The target is a STAS/SEC14 domain-containing protein from Tamlana.

Target sequence: MIKALDLEIGTVKIYKSHLIVEINEGETITEVSNNILIDIADAYYPIKPFVYITNRVNSYAVNPEVYAKTSKIPNLAGFSVVSTSNLSINNAEVEKLFINKPFEIFTDLNEAIIWAENIVTKYNKII

Starting minibinder: QRKIEIDAELQAKVNPSDKSPDAEYEPVRARITLEIDGKIIALIIEMEGKGLLLVDANDAEAARRILRKNFKSITILKVR

All structures and binding effects described here are computed rather than measured.

## Design 1: D56N

D56N is predicted to make the binder much stickier toward the target. Position 56 lies on the binder's fourth strand, where its backbone hydrogen-bonds to that of target Y60. The aspartate rests against target Y60 and S88 and hydrogen-bonds to S88. Asparagine keeps the backbone link, nestles among target R56, S88 and N91, and hydrogen-bonds to N91 instead. A neutral amide, able to donate as well as accept hydrogen bonds, probably suits this enclosed spot better than a charge. This design becomes the parent.

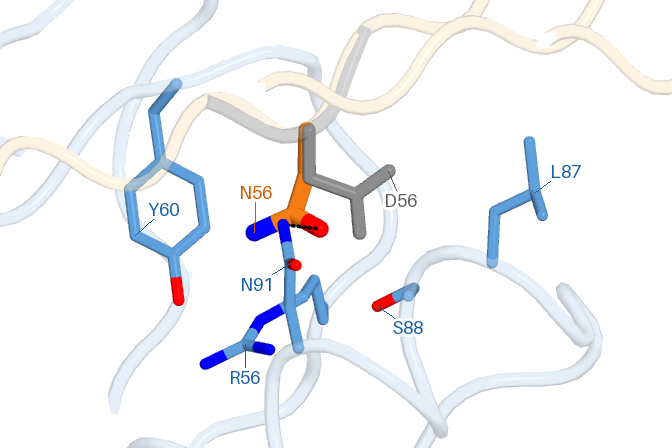
D56N near target R56, Y60, S88 and N91, with the old side chain gray, the new one orange and target residues blue. The close-ups each come from a single predicted structure, whose polar contacts are dashed; only those that persist from model to model count as bonds in the text.

## Design 2: N56E

The predicted affinity with N56E trails the parent's by a wide margin. The backbone bond to target Y60 survives, but the asparagine's packing against target R56, S88 and N91 disappears, along with its hydrogen bond to N91. Glutamate restores the negative charge and is also longer, so it likely fits neither the chemistry nor the space. N56 stays.

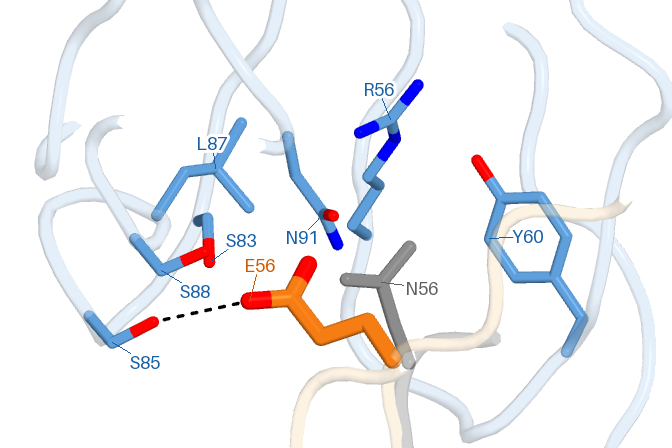
N56E with target R56, Y60, S88 and N91.

## Design 3: A42S

For the A42S variant, the modelled strength of binding holds about steady. On the binder's third strand, both alanine and serine touch target L87, and serine adds a hydrogen bond to target N91. That bond may only repay the cost of taking the hydroxyl out of water. The parent keeps alanine.

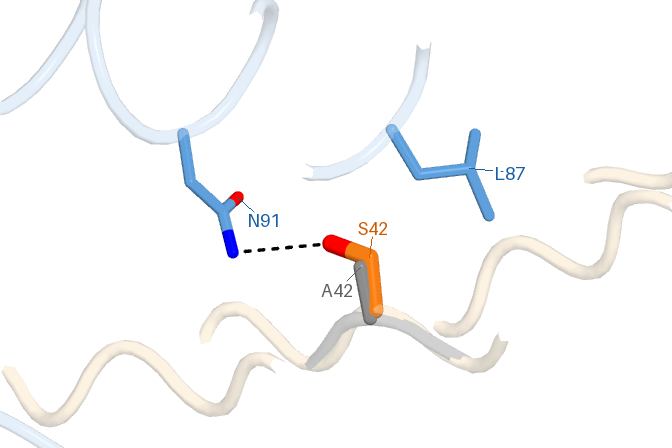
A42S beside target L87 and N91.

## Design 4: L53G

The L53G variant is one to drop, with far weaker predicted binding. Binder L53, on the fourth strand, lies against target A61 and V62. With glycine there is no reliable model of the complex, so new contacts cannot be read. Removing the side chain plausibly both empties a hydrophobic contact and loosens the strand that pairs with the target.

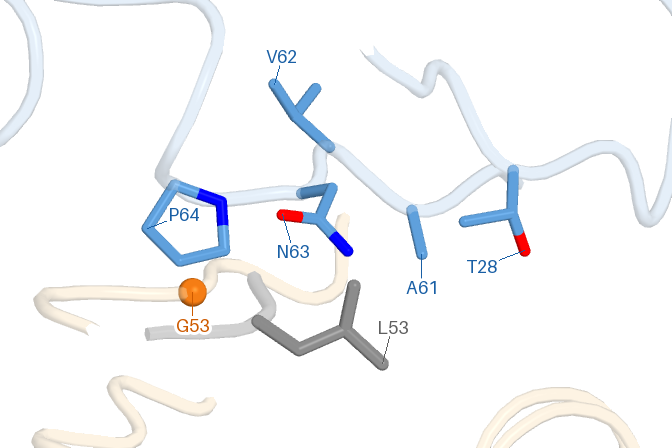
L53G with target A61, V62 and N63.

## Design 5: L54W

With L54W, the computed affinity sinks far below the parent's. Binder L54 does double duty: its backbone hydrogen-bonds to that of target V62, and its side chain sits among target P64, V94 and E95. The tryptophan variant cannot be placed on the target with confidence. My guess is that the indole is too large to fit while the strands stay paired. Leucine remains.

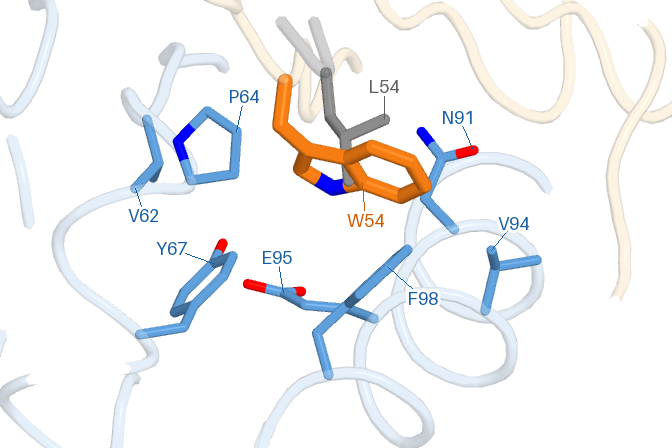
L54W among target V62, P64, V94 and E95.

## Design 6: N15D

For this binder, N15D is predicted to be roughly binding-neutral. Position 15 is in a binder loop, and neither asparagine nor aspartate makes lasting contact with the target. The added charge presumably just faces solvent. The replacement is not kept.

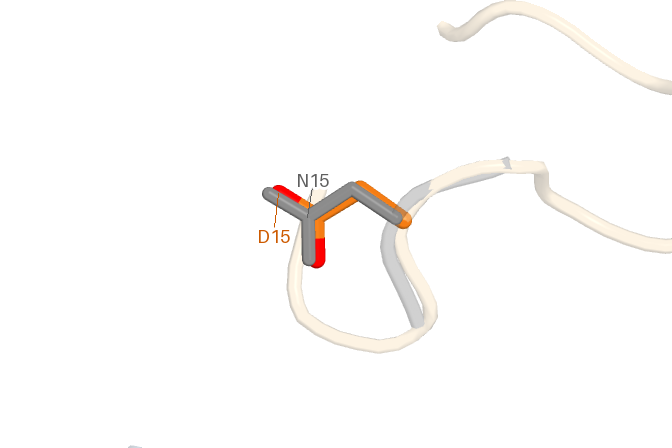
N15D, with no target residue close enough to be drawn.

## Design 7: A57W

A57W leaves the binder far less sticky in the prediction. Alanine and tryptophan at this fourth-strand position both merely graze target S59, so the large ring gains nothing. Meanwhile, binder N56 loses its packing against target R56 and S88, and binder N58 loses its hydrogen bond to the backbone of target V57. The bulk seems to push its neighbours out of place, and alanine stays.

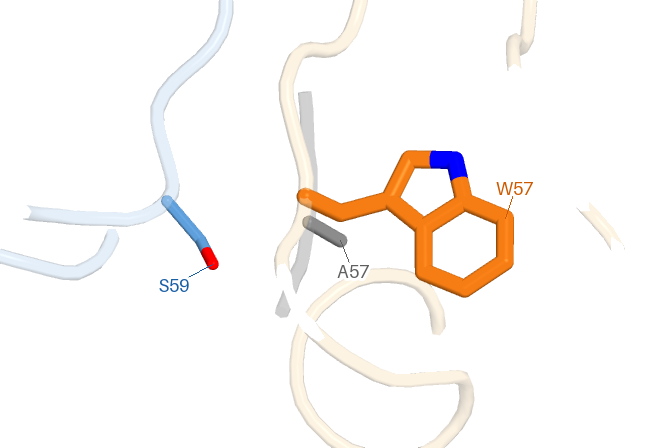
A57W next to target S59.

## Design 8: I40D

The modelled affinity with I40D clearly exceeds the parent's. Isoleucine on the binder's third strand leans on target L87. Aspartate keeps that contact and adds a hydrogen bond to target S85, in the loop just before L87's helix. This position apparently sits at a polar rim, where a short carboxylate can accept a bond from serine and probably stay partly hydrated. The new parent carries D56N and I40D.

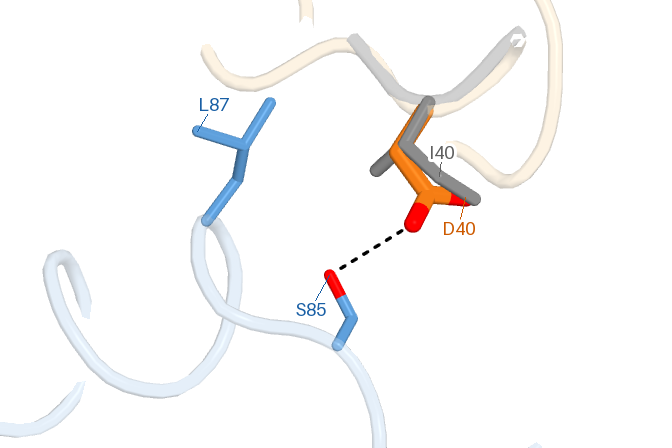
I40D with target S85 and L87.

## Design 9: E35R

For the E35R variant, predicted binding strength shrinks sharply. Glutamate and arginine on the binder's second strand both touch target L87. The visible losses are elsewhere: binder S17 lets go of target T30 and V32, and binder K19 loses its salt bridge to target E8. The longer, oppositely charged side chain may shift how the binder sits, but the local contacts do not explain the drop. E35 is retained.

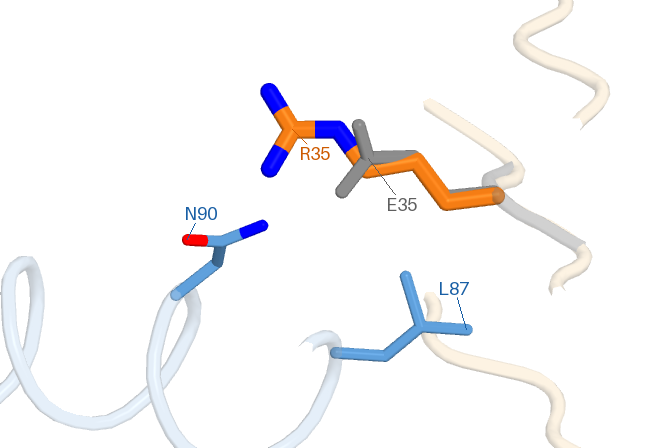
E35R near target L87 and N90.

## Design 10: L54F

L54F is another to drop, as it is predicted to bind plainly worse. Phenylalanine keeps leucine's backbone bond to target V62 and its contacts with target P64, V94 and E95, and also reaches target N91. However, neighbouring binder V55 loses its backbone hydrogen bond to N91. Together with the tryptophan result, this suggests a leucine-sized pocket that aromatic rings overfill.

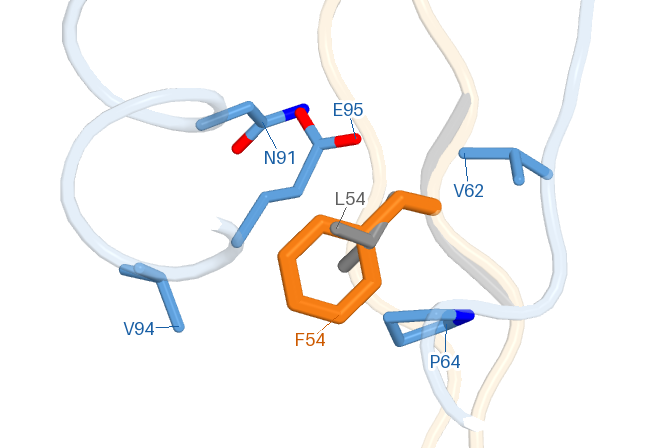
L54F among target V62, P64, N91, V94 and E95.

## Design 11: I66W

The I66W variant's affinity is expected to fall well below the parent's. From the binder's first helix, isoleucine fits against target G26, S59 and Y60. Tryptophan keeps G26, reaches target A61 and hydrogen-bonds to target T28, but abandons S59 and Y60. Binder L53 also slides from target A61 and V62 to N63, and binder N56 loses target R56. The ring appears to buy its new contacts by displacing the fourth strand. It is not carried forward.

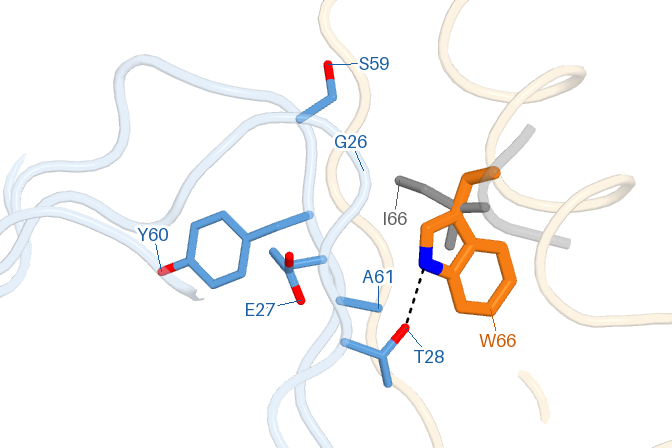
I66W with target G26, T28, S59, Y60 and A61.

## Design 12: N58D

N58D hinders binding in the model. In the loop after the binder's fourth strand, asparagine donates a hydrogen bond to the backbone of target V57. Aspartate cannot do that, and it brings a negative charge close to target E25. The backbone bond to target S59 remains, but binder N56 loses contact with target R56. Repulsion and the missing donor probably both contribute, and the parent keeps asparagine.

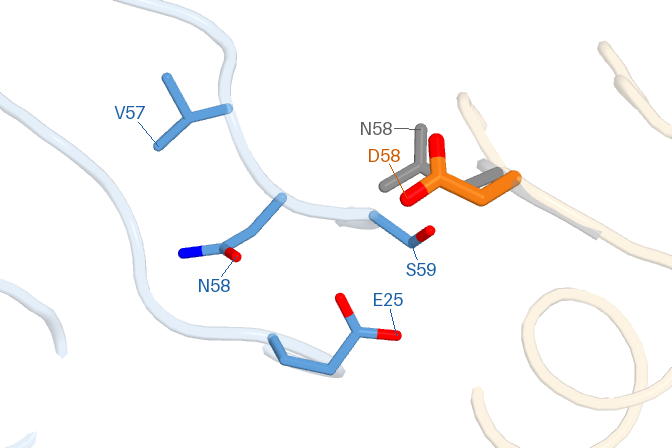
N58D near target E25, V57 and S59.

## Design 13: I66V

I66V makes the binder less sticky by prediction. Valine, one carbon shorter than isoleucine, still touches target G26 but no longer reaches S59 or Y60. Binder K69 also loses its hydrogen bond to the backbone of G26. Since both the smaller and the larger replacement give up S59 and Y60, isoleucine's particular shape seems to matter, and it stays.

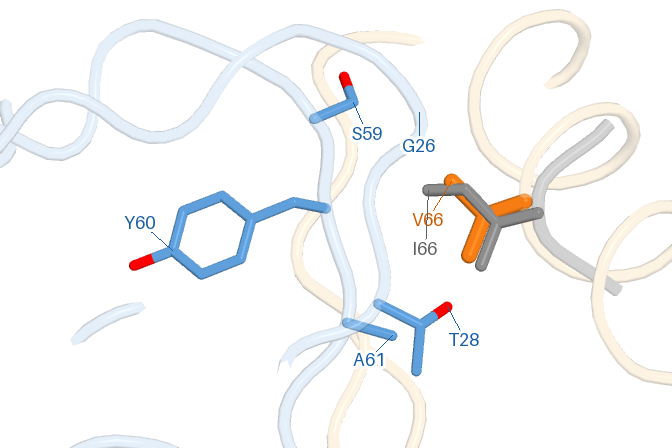
I66V with target G26, S59 and Y60.

## Design 14: L52I

The computed affinity with L52I roughly equals the parent's. Leucine on the binder's fourth strand touches target P64 and F98, whereas isoleucine touches only P64. The salt bridge between binder K19 and target E8 also goes. Neither contact looks essential, so losing that bridge is unlikely to explain E35R by itself. The parent is unchanged.

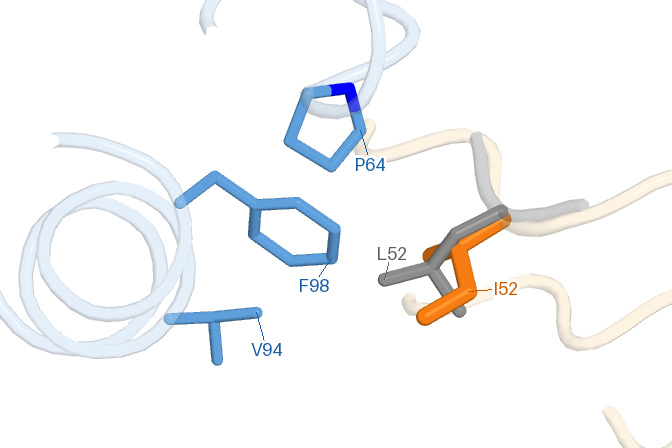
L52I beside target P64 and F98.

## Design 15: V55R

For the V55R variant, predicted binding weakens greatly. In the parent, this fourth-strand valine rests on target A61 while its backbone hydrogen-bonds to target N91. Arginine yields no trustworthy arrangement of the complex. A long, charged side chain is probably hard to accommodate in the middle of the paired strand, where a compact, strand-favoring valine fits. V55 stays.

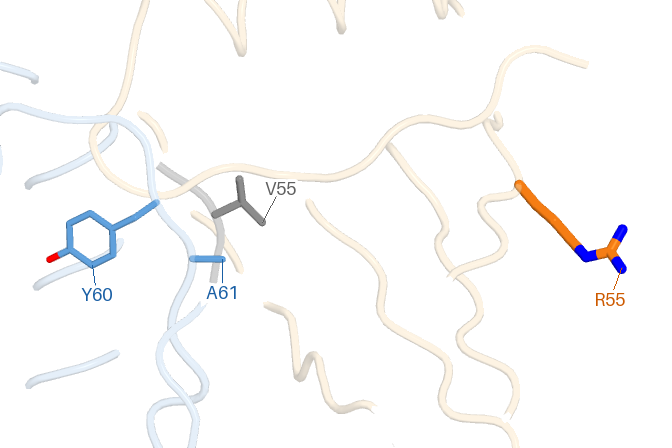
V55R, laid onto the earlier design's pose, with target Y60 and A61.

## Design 16: S17A

S17A brings no real predicted gain or loss. In this binder loop, serine hydrogen-bonds to target T30 and touches target V32, while alanine keeps only the V32 contact. A peripheral hydrogen bond competes with water and may be worth little, which also makes its loss a poor explanation for E35R. The parent keeps serine.

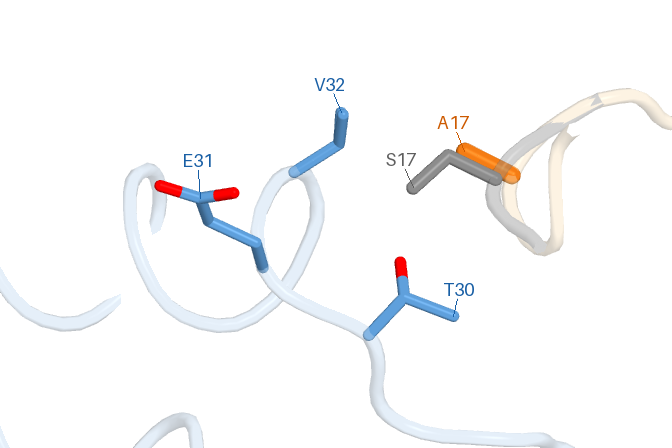
S17A near target T30 and V32.

## Design 17: L53I

The L53I variant's modelled affinity stays about level with the parent's. Isoleucine only brushes target A61 and V62, where leucine sits more snugly. Given how poorly glycine fares, the position seems to need a substantial side chain that supports the strand more than it needs an exact fit. The replacement is not adopted.

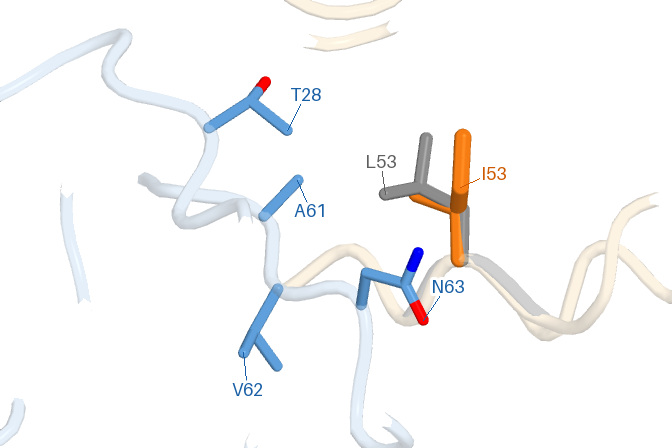
L53I with target A61 and V62.

## The final design and what the target wants

The best design overall is design 8, which combines D56N and I40D. It is predicted to bind far better than the starting minibinder, with a confidently modelled interface.

Final sequence: QRKIEIDAELQAKVNPSDKSPDAEYEPVRARITLEIDGKDIALIIEMEGKGLLLVNANDAEAARRILRKNFKSITILKVR

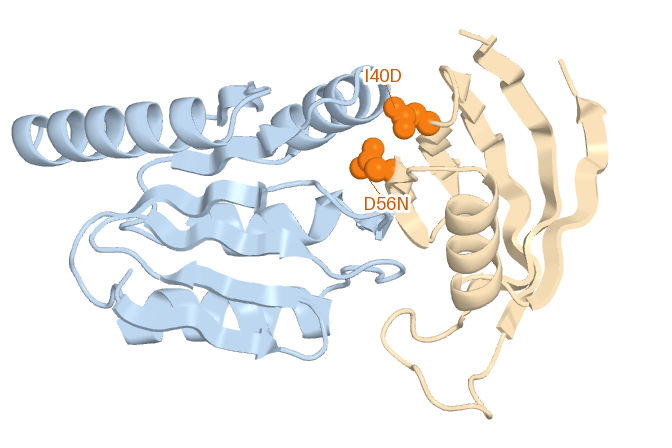
The final complex, with the target pale blue, the binder pale orange and the side chains changed from the start as orange spheres.

The predictions favor an interface built on the binder's fourth strand, with the backbones of positions 54 and 56 paired to target V62 and Y60. Along it, they favor leucine or isoleucine at binder positions 52 and 53, leucine at 54 against target P64 and V94, compact valine at 55 and small alanine at 57. Asparagine is preferred at both 56 and 58, where it hydrogen-bonds to target N91 and the backbone of target V57, respectively.

Beside that strand, the models favor isoleucine at binder position 66, against target G26, S59 and Y60. Around target L87, they favor glutamate over arginine at binder position 35, and aspartate at 40, where it reaches target S85. Binder positions 15, 17 and 42 tolerate the conservative replacements tried.

The things to avoid, by these predictions, are aromatic bulk at binder positions 54, 57 and 66, trimming 53 to glycine or 66 to valine, arginine at 35 or 55, and acids at 56 or 58. An extra contact is not expected to help if it disturbs the paired strand.